# Designing a minibinder for a plant ribosomal protein

A tyrosine on one of the target's helices lies at the centre of this site, between a charged patch and a stretch of leucines and methionine. The target is an eL8/eL30/eS12/Gadd45 domain-containing ribosomal protein from Petrosaviidae, and the binder is a 70-residue helical design.

Target sequence: MVVSKKTKKTQESINNRLALVMKSGKYTLGYKTVLRSLRGSKSKLIIISNNCPPLRKSEIEYYAMLSKVGVHHFNGNNVDLGTACGKYFRVCCLSIIDPGDSDIIKSIPGDQ

Starting binder: NNSLANLSPAERRRIRRVLRRLMRYFLRGDKAKMKRIFREEKASSEEEMEKADKFVDRLIKRWEEEQQQQ

Predicted complex (target, then binder):
């Protein structure tokens, strides 16, 4: 599959912004903790891998809508998202609570 | 009730059941039924009905995109 240079650069930019959140911000990883952060109105942005089960994605989207929190559908699977978070394990979804020094929330299109 | 305070196991089961029903009608191509189901389950005002419709539209778009990637 041929991918344009702009597409690769955009994905690398998102990964760099995520890495900065992991270093300087606050977050939770995983389905249950994402729901808890939405319940507590702490979430600023939700990121979901492209292989998260469809009904689970839809459930997260529903709760994000109630909390008025944007959802970004990551252009990679749970291995790719885990690697982007600097983790040795798969991450199917995550919640950004505090972006820290990252501009990731400003750079993600509004999907509310 | 628009609060997420109701993340009880029972409410999560109810939401999953509703979403499963929406998926069944999506596969049948019956988008009007999807909206009616979700409104009946989650909307009690005109404002909530509009939000419910927008949510269903987003689900349809995403589920259609996932079908195209098979």
């Amino acid at each position: 599959m041929v991918v344009s240079k702009k597409t690769k650069k955009t994905q690398e930019s998102i990964n760099n912004r995520l890495a900065l959140v992991m270093k300087s911000g606050k977050y939770t990883l995983g389905y249950k903790t994402v729901l808890r952060s939405l319940r507590g109105s702490k979430s600023k942005l939700i990121i979901i891998s492209n292989n998260c089960p469809p009904l689970r994605k839809s459930e997260i989207e529903y709760y994000a809508m109630l909390s008025k929190v944007g959802v970004h559908h990551f252009n990679g699977n749970n291995v790719d998202l885990g690697t982007a978070c600097g983790k040795y394990f798969r991450v199917c979804c995550l919640s950004i609570i505090d972006p820290g020094d990252s501009d990731i929330i400003k750079s993600i299109p509004g999907d509310q | 009730n628009n609060s997420l305070a109701n993340l009880s196991p029972a409410e999560r089961r109810r939401i999953r059941r509703v979403l499963r029903r929406l998926m069944r009608y999506f596969l049948r191509g019956d988008k009007a039924k999807m909206k009616r189901i979700f409104r009946e389950e989650k909307a009690s005002s005109e404002e909530e009905m509009e939000k419910a419709d927008k949510f269903v539209d987003r689900l349809i778009k995403r589920w259609e995109e996932e079908q195209q990637q098979q």

All structures here are computed, and each outcome reflects a prediction of the interface, not a measurement. Every variant is built on the current lead, the best design so far, and compared with it.

## 1. What does L4Y/L19F do to the starting design?

Predicted affinity is far lower, and the model cannot place the binder reliably. In the lead, Leu4 of the binder's opening loop nestles among target Leu38, Arg39, Tyr63 and Leu66, while Leu19 in helix 1 meets target Ser58 and Glu59. Either aromatic replacement may be too bulky.

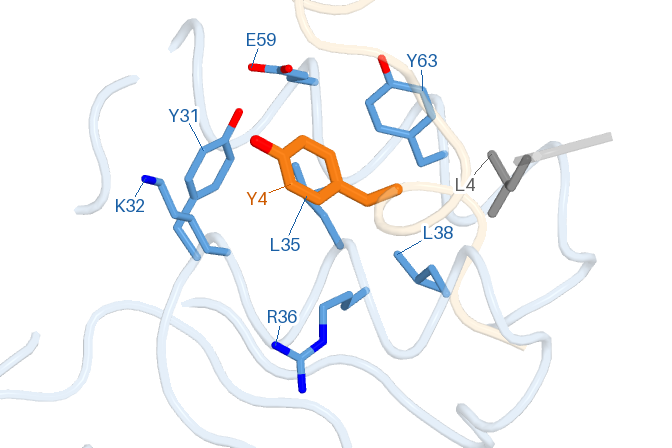
L4Y, overlaid on the earlier pose near target Leu35, Leu38 and Tyr63, with the old side chain gray, the new one orange and target residues blue. Each close-up shows one of several predicted models, with close polar atoms joined by dashes; a bond that most other predictions lack is treated as absent in the text.

## 2. How does L19K/F55S fare?

It is predicted to bind far worse, with no dependable pose. Phe55, in binder helix 3, normally lies against target Glu61, Tyr62 and Met65. Serine cannot cover that surface, and Lys19 brings charge to another nonpolar contact position, so both substitutions are suspects.

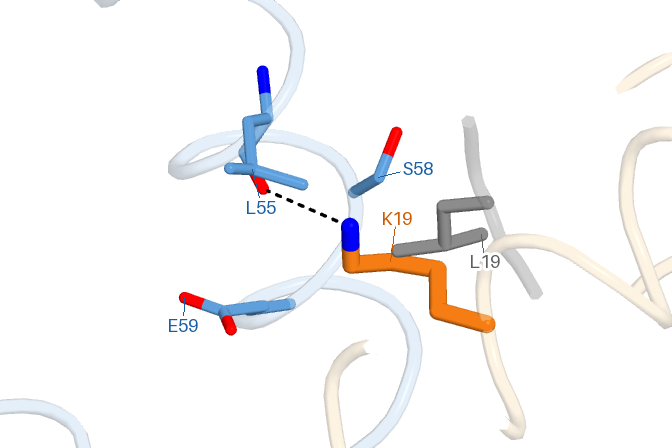
L19K with target Leu55, Ser58 and Glu59.

## 3. What follows from A5E/R12H?

The variant is predicted to bind worse. Binder Ala5 makes a backbone hydrogen bond to target Arg39; Glu5 loses it and only grazes target Ser41, suggesting that the loop shifts. His12 in helix 1 hydrogen-bonds to target Tyr63, which Arg12 only brushes, and binder Arg58 gains a salt bridge to target Asp111. These gains apparently do not compensate.

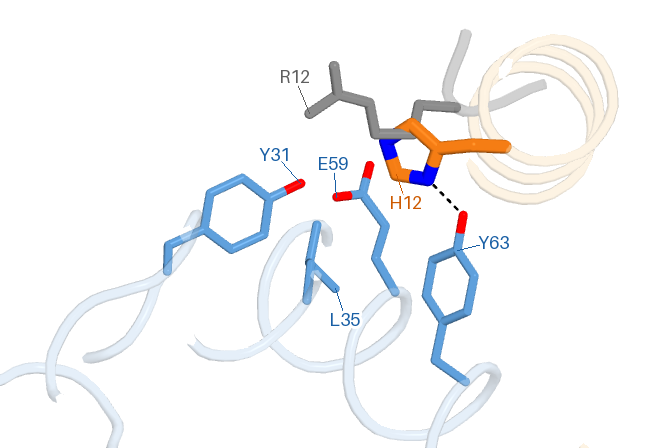
R12H with target Tyr31, Leu35, Glu59 and Tyr63.

## 4. What is the effect of E11D/F55W?

Predicted affinity drops sharply, and the pose becomes uncertain. Binder Glu11 has no steady target contact, so suspicion falls on tryptophan, which may not fit where Phe55 meets target Tyr62 and Met65. Aspartate could also weaken helix 1.

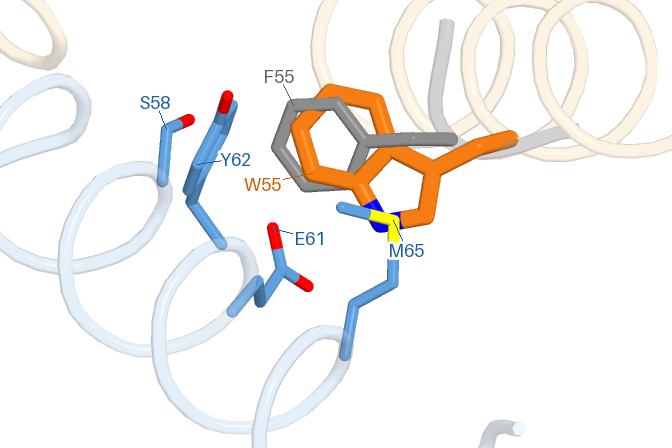
F55W with target Ser58, Glu61, Tyr62 and Met65.

## 5. What happens with K51E/F55L?

This pair is predicted to bind much worse, without a reliable pose. Binder Lys51 in helix 3 only skims target Met65, whereas Phe55 is well engaged. Leucine stays hydrophobic but lacks the flat ring, a plausible loss, although the charge reversal may contribute.

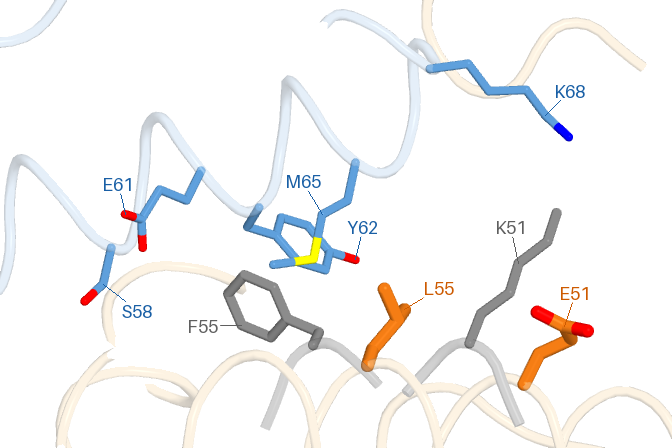
F55L and K51E with target Glu61, Tyr62, Met65 and Lys68.

## 6. And with L19I/F55L?

Predicted affinity is again far lower, and no trustworthy pose emerges. Isoleucine alters the branching of the binder side chain facing target Ser58 and Glu59. Leu55 now fails with two different partners, which points toward the lost ring without isolating it.

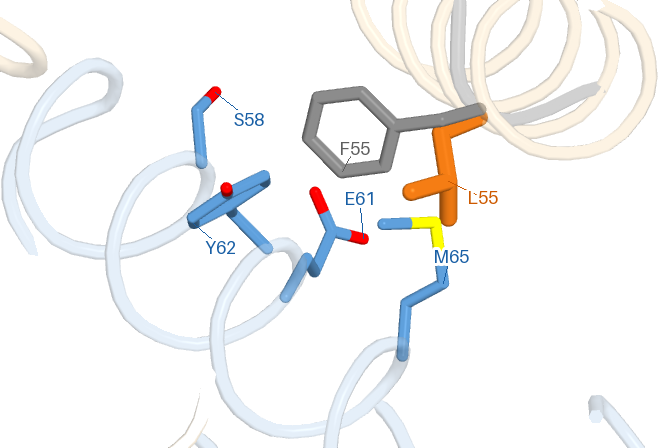
F55L, overlaid on the earlier pose, with target Glu61, Tyr62 and Met65.

## 7. How does F38E/L59F compare?

It is predicted to bind far worse and has no settled placement. Glutamate replaces the ring in binder helix 2 that touches target Tyr62, putting charge against an aromatic surface. In helix 3, phenylalanine may crowd target Ser58, where Leu59 rests.

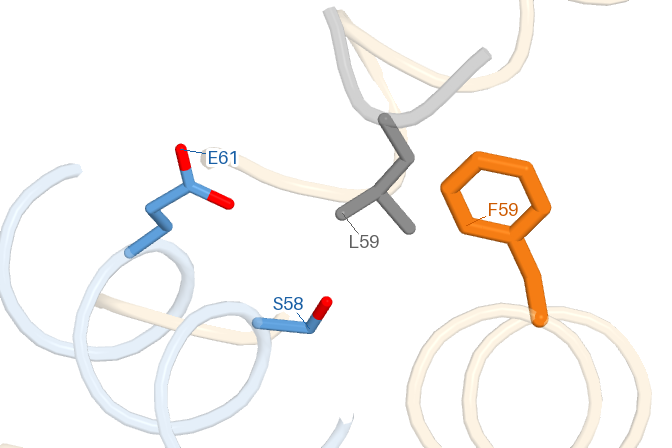
L59F, overlaid on the earlier pose, with target Ser58 and Glu61.

## 8. What does R20E/F55Y bring?

Predicted affinity falls steeply, leaving the pose in doubt. Binder Arg20 in helix 1 leans on target Leu55, and glutamate is shorter and oppositely charged. Tyr55 keeps the binder's ring but adds a hydroxyl that may be awkward to bury. Either could be responsible.

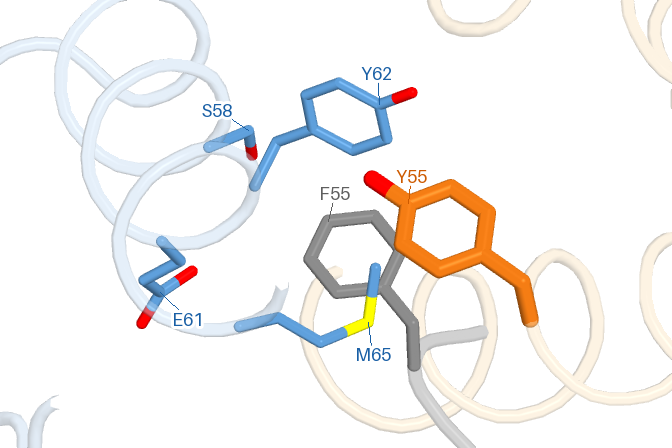
F55Y with target Ser58, Glu61, Tyr62 and Met65.

## 9. What comes of I15S/K42F?

The variant is predicted to bind much worse, and the model finds no convincing pose. Binder Ile15 in helix 1 and Lys42 in helix 2 both touch target Tyr62. Serine removes nonpolar surface there, while a rigid ring may not fit where flexible lysine does.

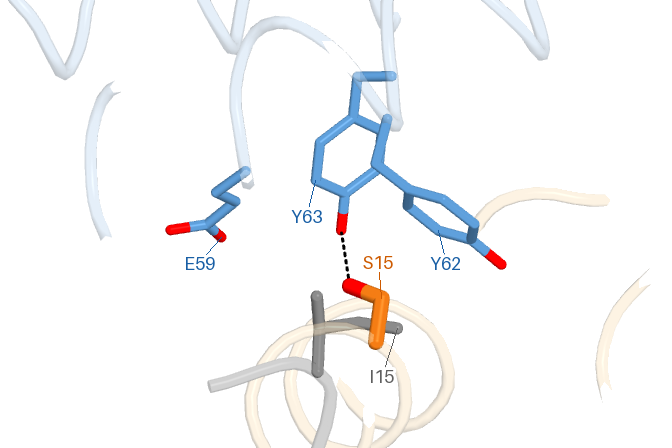
I15S with target Glu59, Tyr62 and Tyr63.

## 10. What does L4P/A5F do?

It is predicted to bind better and becomes the current lead. Binder Phe5 takes over Leu4's place among target Leu38, Arg39, Tyr63 and Leu66, keeping the backbone hydrogen bond to Arg39. Pro4 touches target Arg39 and Ser67, and binder Ser3 also reaches Arg39. The ring probably fills this hollow well, and proline may steady the loop, but their contributions cannot be separated.

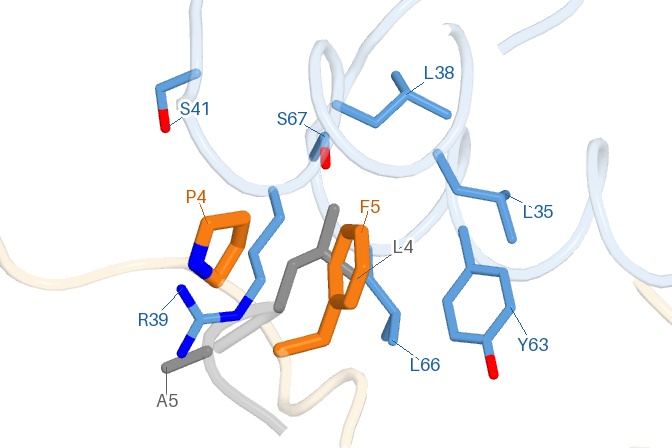
L4P and A5F with target Leu38, Arg39, Tyr63, Leu66 and Ser67.

## 11. How does N2P/I15L fare?

Predicted affinity is higher, so both substitutions carry forward. Where binder Ile15 meets target Tyr62, Leu15 also reaches Glu59 and Tyr63, suggesting that its branching fits better. Pro2 just grazes target Ser41, where Asn2 had no steady contact, and could help by stiffening the loop. Binder Arg62 loses its contact with target Lys57.

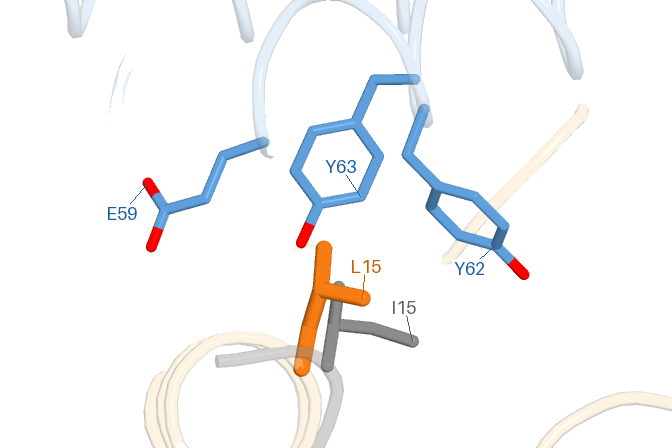
I15L with target Glu59, Tyr62 and Tyr63.

## 12. What happens with L7Q/F38L?

The pair is predicted to bind far worse, with no reliable pose. In the lead, binder loop residue Leu7 sits against target Leu35, Arg39 and Tyr63. Glutamine makes that contact position polar, while Leu38 removes a binder ring from target Tyr62. Both could loosen the fit.

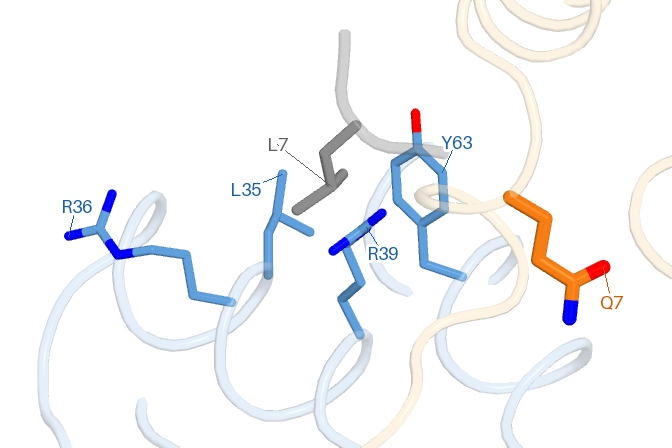
L7Q, overlaid on the earlier pose, with target Leu35, Arg36, Arg39 and Tyr63.

## 13. What is the effect of F5L/L7P?

Predicted affinity is lower. Binder Leu5 touches target Leu66 and Ser67, giving up Phe5's contacts with Leu38, Arg39 and Tyr63, including the backbone hydrogen bond. Pro7 retains only target Tyr63, and binder Arg12 now lies near the like-charged target Arg39. The loop seems to slip partly out of its hollow.

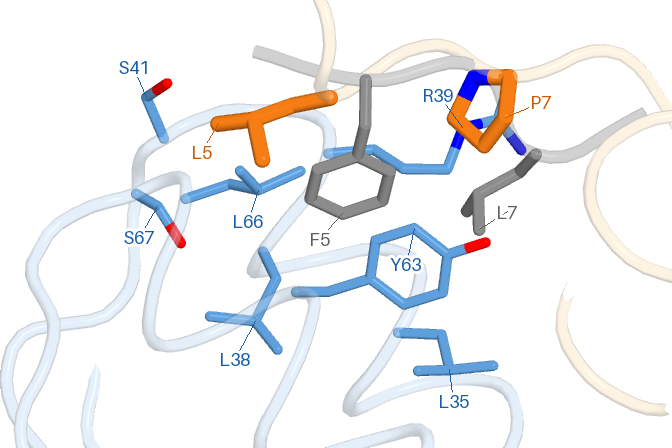
F5L and L7P with target Leu35, Leu38, Arg39, Tyr63 and Leu66.

## 14. What follows from E41F/K42M?

This variant is predicted to bind better and takes over as the current lead. In binder helix 2, Glu41 has no steady contact, but Phe41 reaches target Tyr62. Met42 meets target Met65 in place of Lys42's contact with Tyr62. Binder Leu19 gains target Leu55 and binder Arg58 gains target Gln112, while binder Arg16 loses its salt bridge to target Glu59. Broader nonpolar coverage plausibly outweighs that loss.

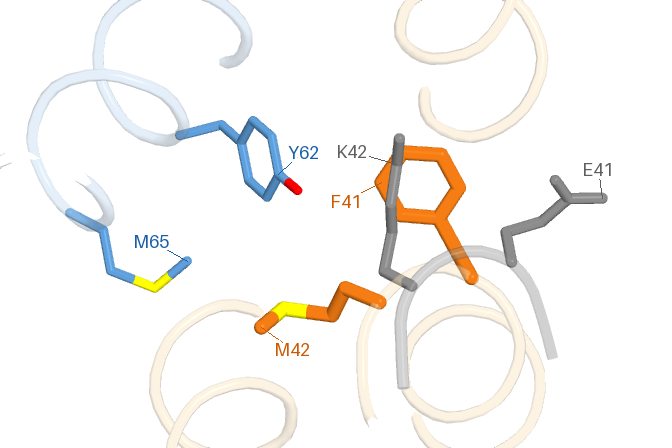
K42M and E41F with target Tyr62 and Met65.

## 15. How does N1P/L27K compare?

Predicted affinity is about the same, and the lead stays. Neither the binder's first residue nor position 27 in helix 1 steadily contacts the target, before or after. Binder Ser3 gains a hydrogen bond to the backbone of target Arg39, and binder Met23 reaches target Pro54, without evident benefit.

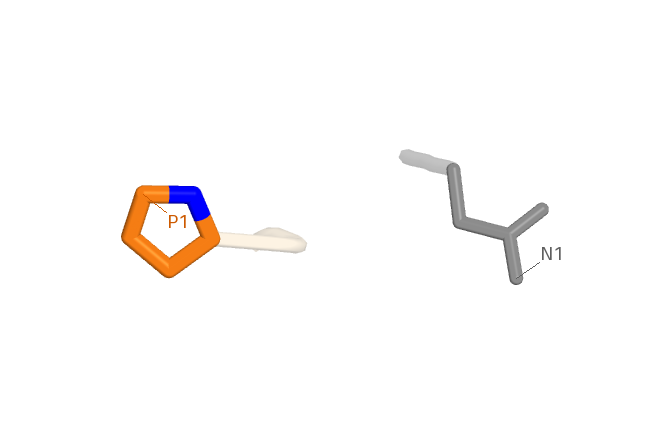
N1P, with the old binder overlaid on the new pose and no target residue close enough to draw.

## 16. What comes of L15I/R62E?

It is predicted to bind far worse, and the pose is no longer dependable. Binder Arg62 in helix 3 forms salt bridges with target Glu61 and Asp111 and hydrogen-bonds to target His73. Glutamate would face those acids with a like charge. Isoleucine may give up Leu15's wider reach, but earlier leads tolerate it, making the charge reversal the likelier cause.

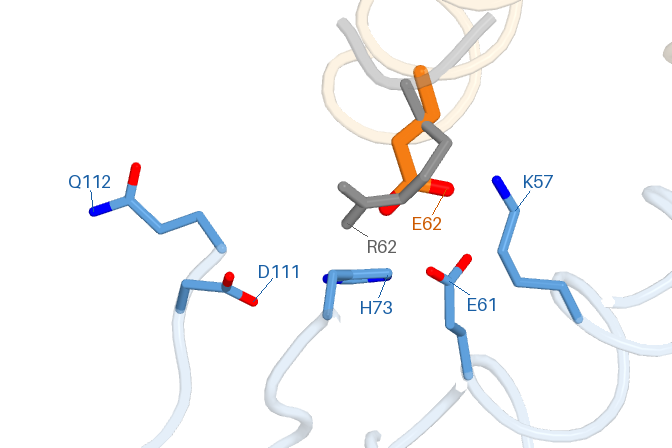
R62E with target Lys57, Glu61, His73, Asp111 and Gln112.

## What does this target want from a binder?

The best design is variant 14, carrying N2P/L4P/A5F/I15L/E41F/K42M. It is predicted to bind far better than the start, with a confidently modelled interface.

Final binder: NPSPFNLSPAERRRLRRVLRRLMRYFLRGDKAKMKRIFREFMASSEEEMEKADKFVDRLIKRWEEEQQQQ

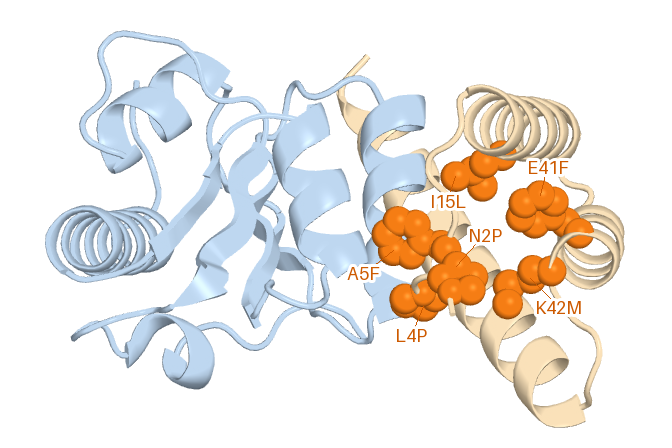
The final complex, with the target pale blue, the binder pale orange and side chains that differ from the start as orange spheres.

Since the substitutions come in pairs, individual preferences remain inferences. The predictions favor nonpolar side chains around target Tyr62 and Met65: leucine at binder position 15, phenylalanine at 38, 41 and 55, and methionine at 42. Every variant replacing Phe55 fares far worse, even with another aromatic.

In the binder's loop, they favor Phe5 and Leu7 against target Leu35, Leu38, Arg39, Tyr63 and Leu66, with Pro2 and Pro4 alongside and the backbone hydrogen bond to Arg39 intact. Binder Leu19 and Leu59 cover target Ser58, which hydrogen-bonds to binder Trp63. At the charged edge, the model pairs binder Arg62 with target Glu61 and Asp111, and binder Glu66 with target Lys57.

The predictions argue against making the nonpolar contacts small or polar, adding bulk at binder positions 19 and 59, or facing the target's acidic patch with another acid.